User: The target is carbonic anhydrase from Psychrobacter.

Target sequence: MNHHYLAVALITISTIGVTACANNYQNSNTTSAKSMPTSASSAVIASPSWSYTGNTGPEYWGDNEEASACKIGEQQSPINIKNVTTTTTNVPTIDYSKSVSLNIHDNGHTVVYTPTTHNNAITLNNERFELKQFHYHTPSEHQFGNQNYPAELHFVHANSAGNLAVVGVMLQQGKANDVMRVLLNGTQQSAANKTAFTTSNVDLSALISAMPTFYHYAGSLTTPPCSEKVQWYVSKQPLELAGDQLAILSHLYEGNNRPVQSQGSRVVEQISK

Starting binder sequence: DDDDDDEIFRAFRQLMAMYFITAISDITESQFLDILEMLVKRYGDSAFRRLYRAVRRRGGRGADYLRRLYRRYRRRKRR

Co-folded model of the target and the binder:
Amino acid sequence: MNHHYLAVALITISTIGVTACANNYQNSNTTSAKSMPTSASSAVIASPSWSYTGNTGPEYWGDNEEASACKIGEQQSPINIKNVTTTTTNVPTIDYSKSVSLNIHDNGHTVVYTPTTHNNAITLNNERFELKQFHYHTPSEHQFGNQNYPAELHFVHANSAGNLAVVGVMLQQGKANDVMRVLLNGTQQSAANKTAFTTSNVDLSALISAMPTFYHYAGSLTTPPCSEKVQWYVSKQPLELAGDQLAILSHLYEGNNRPVQSQGSRVVEQISK
Amino acid sequence: DDDDDDEIFRAFRQLMAMYFITAISDITESQFLDILEMLVKRYGDSAFRRLYRAVRRRGGRGADYLRRLYRRYRRRKRR
Repeated sequence: MNHHYLAVALITISTIGVTACANNYQNSNTTSAKSMPTSASSAVIASPSWSYTGNTGPEYWGDNEEASACKIGEQQSPINIKNVTTTTTNVPTIDYSKSVSLNIHDNGHTVVYTPTTHNNAITLNNERFELKQFHYHTPSEHQFGNQNYPAELHFVHANSAGNLAVVGVMLQQGKANDVMRVLLNGTQQSAANKTAFTTSNVDLSALISAMPTFYHYAGSLTTPPCSEKVQWYVSKQPLELAGDQLAILSHLYEGNNRPVQSQGSRVVEQISK
Repeated sequence: DDDDDDEIFRAFRQLMAMYFITAISDITESQFLDILEMLVKRYGDSAFRRLYRAVRRRGGRGADYLRRLYRRYRRRKRR
């Protein structure tokens, strides 16, 4: 299936409401109606329709009052990583399961991989942050030396109070990745059927658990509402994917990356163990 | 008051965005439970009432959907 979603926003500002609208939700169908969405019901508190191009693209995201941080925030992500200071110790401990069931869903902006269990986490300064979902951008959002990688994975975590930490991992062409092969098979099935797909027995621990070095800085979500106070840990080492694996990702989404934001006076810490 | 309720609403929006949820109607029951527990931990047992007021004040059908999710949560909690 040839999808050119780059300019296509799934405009779901008022997708299917719940009470009467038999509404089309982005795979939030876990009630008896199963997130069966209604088109009109999202209007009041939905994020406005946004995209990566045109008059709903990144430079206009902050025109929405509910996403004003996209325009006026001073600690935004992504960045071109520079001004790095090396420090020691506080590397996140990544504790992901060797057998994870994941719901795979295309939300109109990316493909989102959501664990169905709560046993995947990172530990930051003795505090647990549970993995809530991961997703990708093509090309990467973060830059190094003003250059993008072919893709970037974001592993989004929260503690029990909802404070956010994101692990970012660059993807580059190289050796085929066996864990990504499983995920990409499910991704293609979800895209072909235009519905969520659940895959089982994914070894997430093999995917990213052994990363020794991170760039750490305070930033934001990279999509509206661009909320700040996000702890970023961008792995220095990329993952390698075969060219055909990268092509699956870019075929579904290309250009779903926010432009880099000013680093400002922020210092990026390189942390290693 | 309205300022306190707006703070909870902003936190709620961030938690929706954490899951890539753009509309209240897309929140699943399990995501709602997770979000609600985080809000209660941060703001106390009044969190849902205050969130509901903030959502209701903004209009639309989102408040009714949240109320239905909350009723289902309450029924399960009694079991």

Every structure and outcome here is a computed prediction, unconfirmed by experiment.

Say we engineer R72Q into the binder, where R72, in helix 4, makes no lasting contact with the target. Is the prediction a gain, a loss, or no real change in binding?

Model: No real change is predicted. Q72 also stays off the target, so the charge here seems dispensable. The starting design remains the running best.

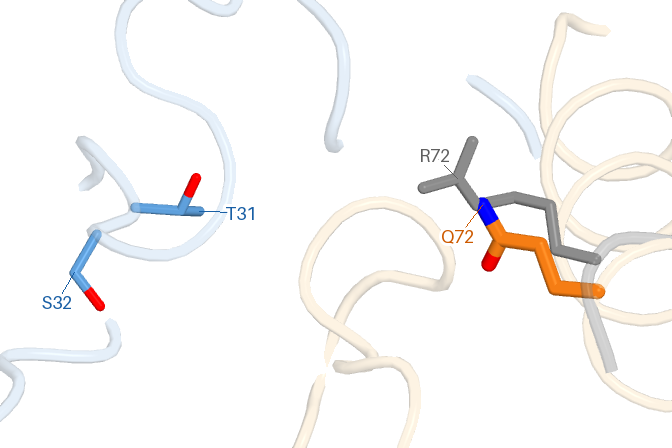
R72Q is shown with the old side chain in gray, the new one in orange, and target residues T31 and S32 in blue. Dashes in these pictures mark polar contacts in a single prediction; only those that persist from model to model count as bonds in the text.

User: Binder M18, in helix 1, rests against target K132, A158 and L164, and its backbone hydrogen-bonds to Q133. Can you tell me whether M18H damages the interface?

Model: No, binding is expected to hold. H18 keeps the backbone bond, which needs no particular side chain, and lies against target G162 and L164. Binder D34 loses its salt bridge to target K132, while binder T22 gains a hydrogen bond to the backbone of target N107. These changes may offset each other, and the mutation is not kept.

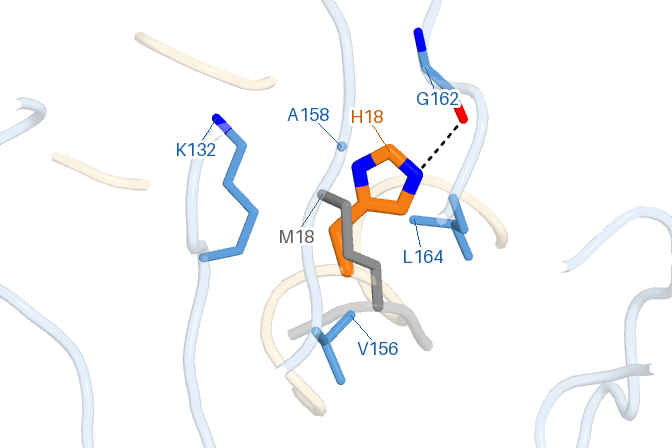
M18H is shown with target K132, V156, A158, G162 and L164.

User: Binder T28 sits in a loop without a stable target contact. Does T28Y bring about stronger binding than that of the running best?

Model: No, predicted binding is about level, so T28 stays. Y28 only grazes target N103 and A196, probably burying too little of its ring to matter.

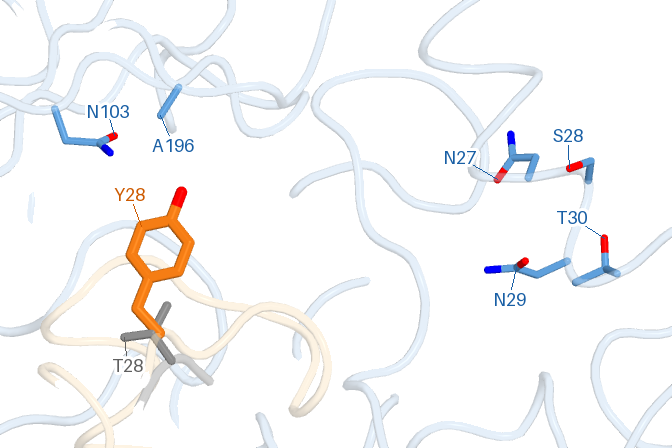
T28Y is shown with target residues including N103 and A196.

User: Binder A17, in helix 1, brushes target L221, P224 and P225. Explain whether the A17L mutant gains or loses affinity compared with the running best.

Model: Neither; modelled affinity is conserved. L17 settles against target L221 and P225, binder R13 gains a salt bridge to target E66, and binder M38 reaches target S160. However, binder M18 comes away from target L164. Leucine suits this nonpolar patch, but the shifted pose may simply trade one contact for another. A17 stays.

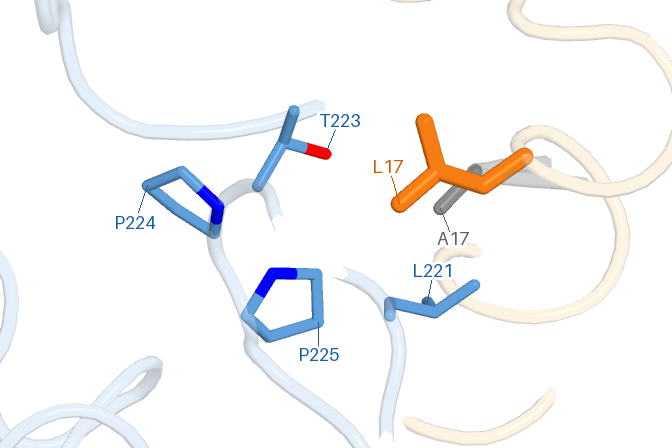
A17L is shown with target L221, T223, P224 and P225.

User: Binder L69, in helix 4, has no consistent contact with the target. Say we introduce L69E. Gain, loss, or no real change?

Model: A large predicted loss, so L69 stays. The mutant cannot be placed on the target with confidence, leaving no new contacts to interpret. The leucine may help hold the binder's helices together, a role that a charged glutamate would fill poorly.

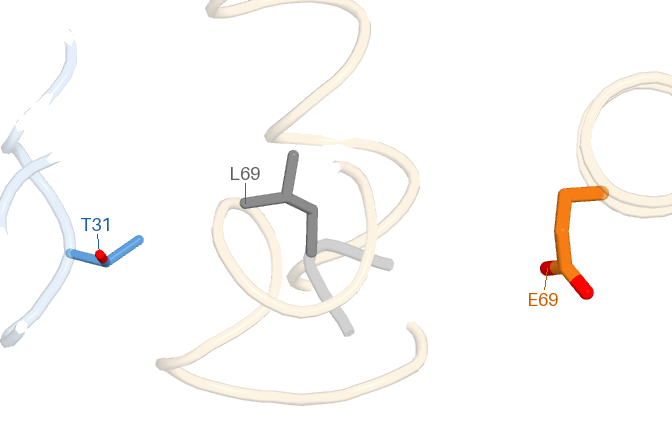
L69E is shown laid onto the earlier design's pose, with target T31.

User: Binder L15, in helix 1, lies against target G162. Would L15N damage the interface?

Model: Yes, binding is predicted to suffer, and L15 is retained. N15 makes no lasting target contact, binder M18 loses target L164, and binder M38 loses target G162. Glycine leaves its backbone exposed for a nonpolar side chain to cover. Polar asparagine probably does this less well and gives neighbouring binder residues less support.

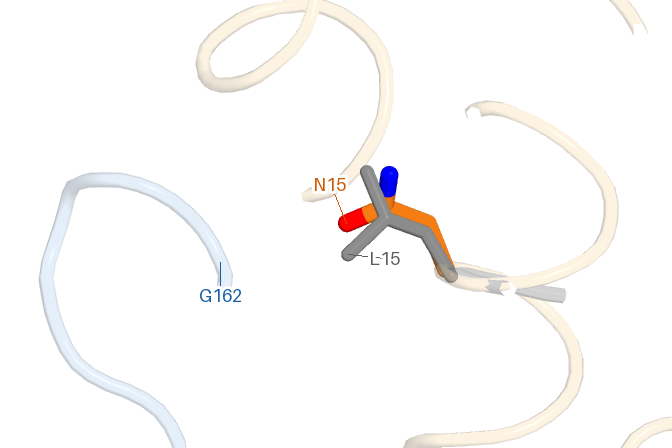
L15N is shown with target G162.

User: Binder R58, in helix 3, lightly touches target V44, I45 and E66. Does R58F produce stronger binding than the running best?

Model: No, computed binding roughly matches it, and R58 stays. F58 finds no stable partner despite the nonpolar target residues in this area. The arginine's light contacts apparently contribute little in this design.

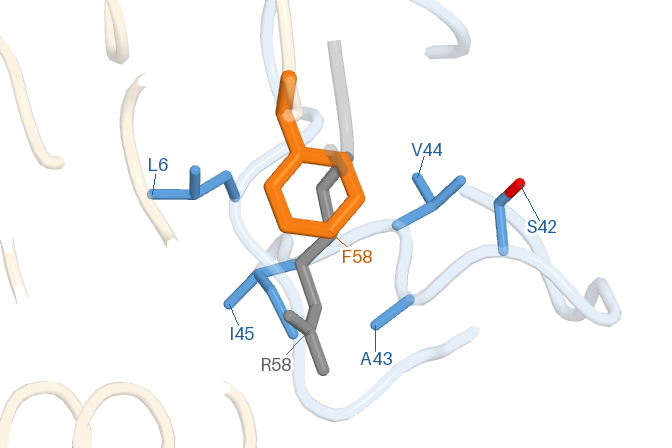
R58F is shown with target L6, S42, A43, V44 and I45, with the old binder laid onto the new pose.

User: Binder R68, in helix 4, has no regular partner on the target. Explain whether R68P gains or loses affinity.

Model: Neither; predicted affinity is about the same, and P68 has no partner either. Proline usually disrupts a helix, so any distortion here presumably has little effect on the binding face. The mutation is not carried forward.

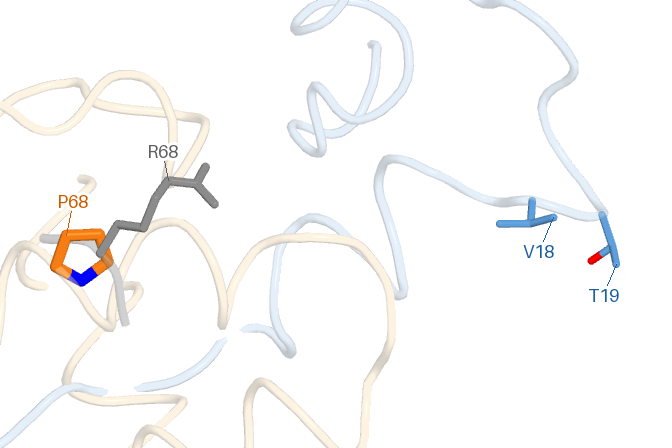
R68P is shown with target V18 and T19.

User: Suppose we put Y65H into helix 4, where binder Y65 makes no sustained target contact. Gain, loss, or no real change?

Model: No real change in modelled binding. H65 likewise stays out of the interface, suggesting that either ring is acceptable here. The starting design is still the running best.

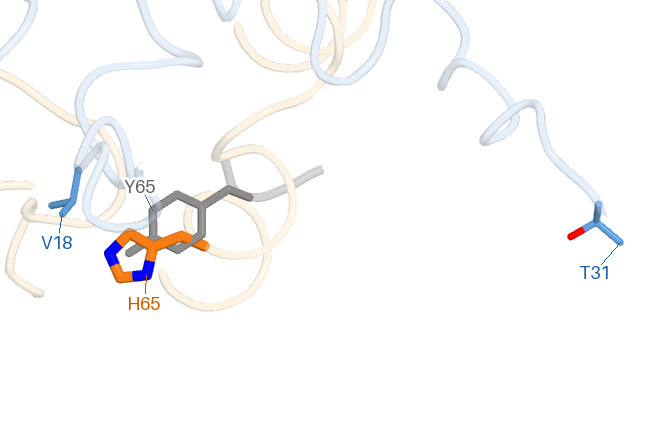
Y65H is shown with target V18 and T31.

User: Binder G60, in a loop, just grazes target V44. Can you tell me whether G60I harms the interface?

Model: No, it is predicted to benefit binding, and this mutant becomes the running best. I60 brushes target V44 and I45. A branched nonpolar side chain suits those residues and might also stiffen the loop, though such faint contacts do not fully explain the gain.

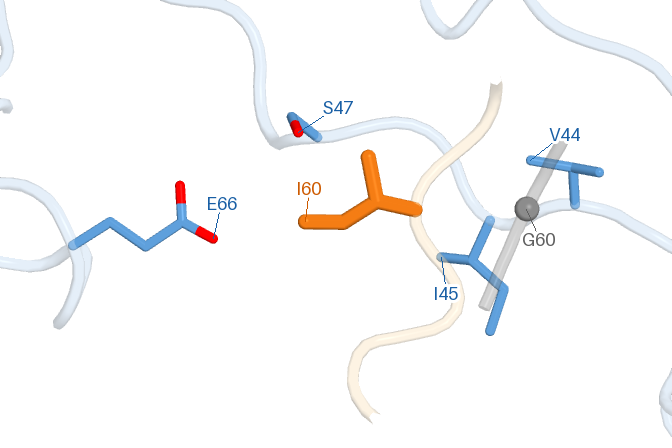
G60I is shown with target V44, I45, S47 and E66, with the old binder laid onto the new pose.

User: With G60I in place, binder M38 in helix 2 rests on target G162. Does adding M38A bring about stronger binding?

Model: No, predicted binding weakens, so M38 stays. A38 meets target A161 instead, and binder K41 also gains contact with A161. Alanine's methyl group is probably too short to cover this target loop as the long, flexible methionine does.

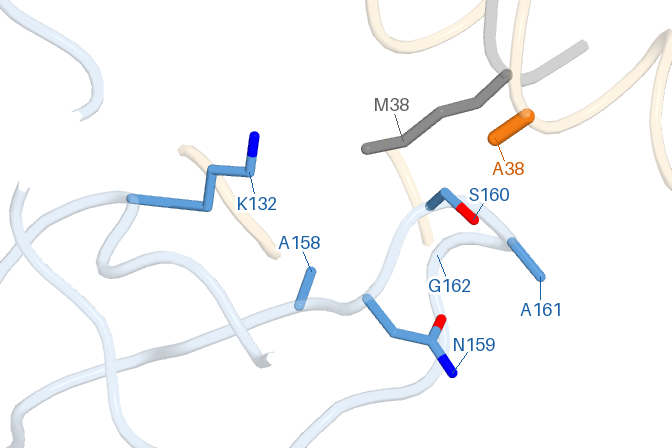
M38A is shown with target K132 and A158 through G162.

User: Binder Q31, in helix 2, makes glancing contact with target T114. Explain whether Q31F gains or loses affinity against the running best.

Model: It loses a great deal of predicted affinity and is dropped. F31 has no lasting target contact. In the shifted pose, binder F9 and V55 meet target I45, and binder T22 forms a backbone hydrogen bond with target S47. These added contacts do not explain the loss; perhaps the bulky ring favors a poorer overall fit.

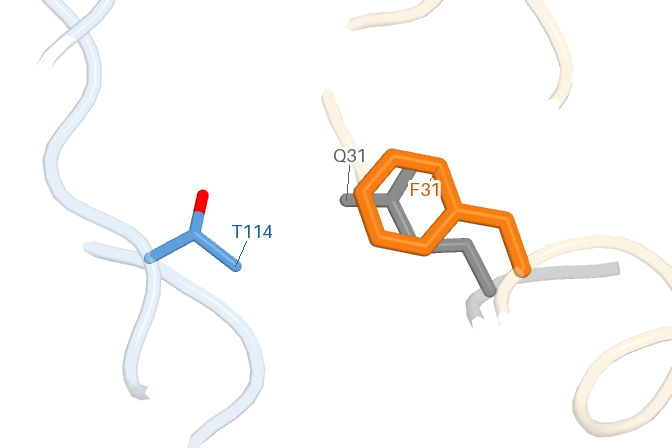
Q31F is shown with target T114.

User: Binder Y19, in helix 1, leans on target K132. Say we make Y19M. Gain, loss, or no real change?

Model: A loss in computed binding, so Y19 stays. M19 only skims target K132 and Q133. Binder A17, M18 and F20 pick up target P225, V156 and Q133, respectively, while binder F9, M18 and F20 lose target E66, A158 and W50. A flat aromatic ring probably supports the lysine's hydrocarbon stem better than methionine does.

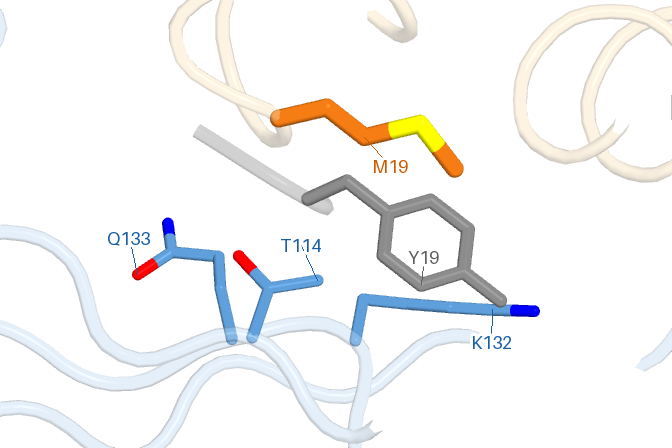
Y19M is shown with target T114, K132 and Q133.

User: In the running best, binder L15 in helix 1 only brushes target G162. Would L15P damage the interface?

Model: Yes, predicted binding suffers badly, and L15 stays. P15 has no stable target contact, and the binder adopts a different pose. As with asparagine, leucine's nonpolar support is probably missed. Proline also lacks a backbone NH and may distort this interface helix.

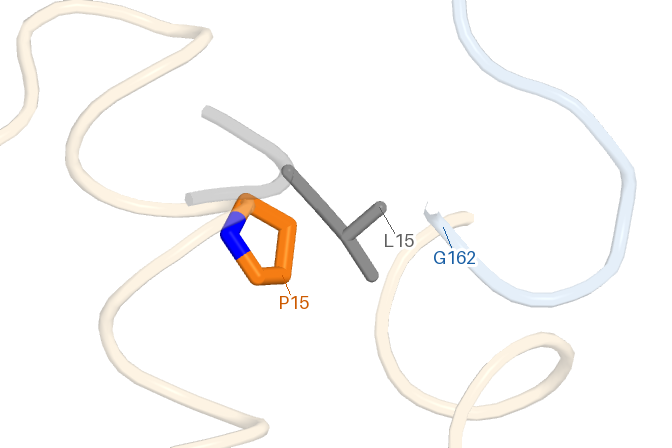
L15P is shown with target G162.

User: Binder Q14, in helix 1, sits against target S227. Does Q14K give stronger binding than the running best?

Model: Yes, stronger binding is predicted, making G60I+Q14K the running best. K14 lies against both target L164 and S227, and binder F20 gains contact with target N107. Lysine's long hydrocarbon stem plausibly suits L164. Its charge might also favor nearby target E228, although no salt bridge is predicted.

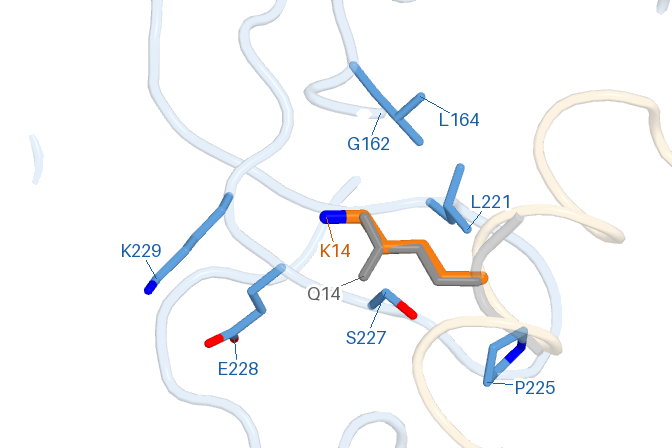
Q14K is shown with target residues including L164, S227 and E228.

User: Binder K41, in helix 2, touches and hydrogen-bonds to target S160. Explain whether K41R gains or loses affinity.

Model: Neither; affinity is expected to be conserved. R41 hydrogen-bonds to the backbone of target S160 and lies against S160 and A161. Both long, basic side chains seem able to do this job, and K41 stays.

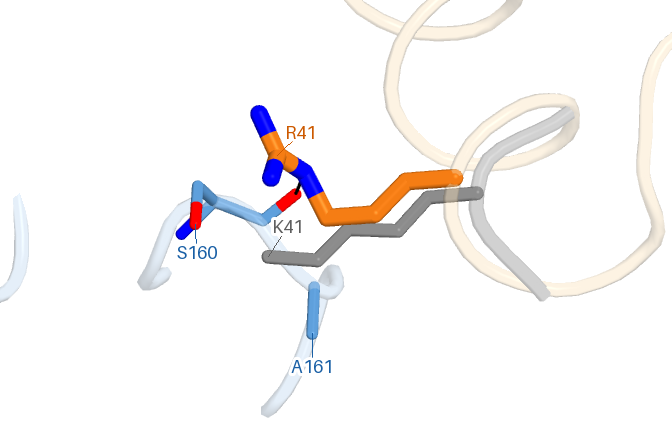
K41R is shown with target S160 and A161.

User: Binder D2, in helix 1, has no persistent target contact. Say we engineer in D2L. Gain, loss, or no real change?

Model: No real change is predicted, so D2 stays. L2 also fails to engage the target, and a nonpolar side chain probably offers little without a surface to cover.

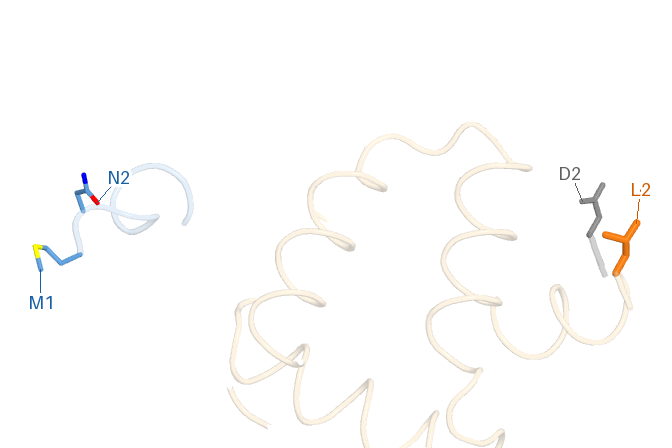
D2L is shown with target M1 and N2.

User: Which design is best overall, and what does this target want from a binder?

Model: The best is G60I+Q14K, which has a confidently modelled interface and is predicted to bind better than the starting design.

Its sequence is: DDDDDDEIFRAFRKLMAMYFITAISDITESQFLDILEMLVKRYGDSAFRRLYRAVRRRGIRGADYLRRLYRRYRRRKRR

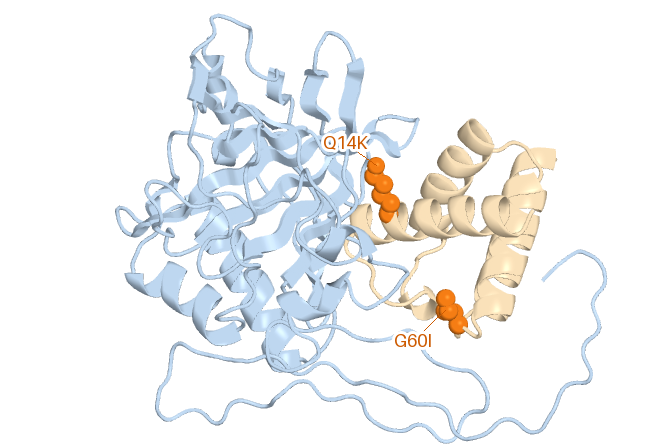
The final complex is shown with the target in pale blue, the binder in pale orange, and the G60I and Q14K side chains as orange spheres.

The predictions favor an interface built around binder helix 1 and the loop after it. Aromatic F20, never itself mutated, nestles among target W50, N107, H109, T110, V112, H135 and T223. Binder M18 covers target K132, A158 and L164 and bonds through its backbone to Q133, with histidine tolerated in its place. Target K132 also meets the ring of binder Y19 and the negative charge of binder D34.

Along target S160 to L164, the favored binder residues are a long lysine at 14, nonpolar leucine at 15, methionine at 38, and lysine or arginine at 41. Elsewhere, binder F9 and R58 meet target E66, and isoleucine is preferred to glycine at binder position 60.

The predictions argue against asparagine or proline at binder position 15, methionine in place of the ring at 19, phenylalanine at 31, a side chain as short as alanine at 38, and a negative charge at 69. They favor preserving likely structural residues such as L69, even where these make no lasting contact with the target.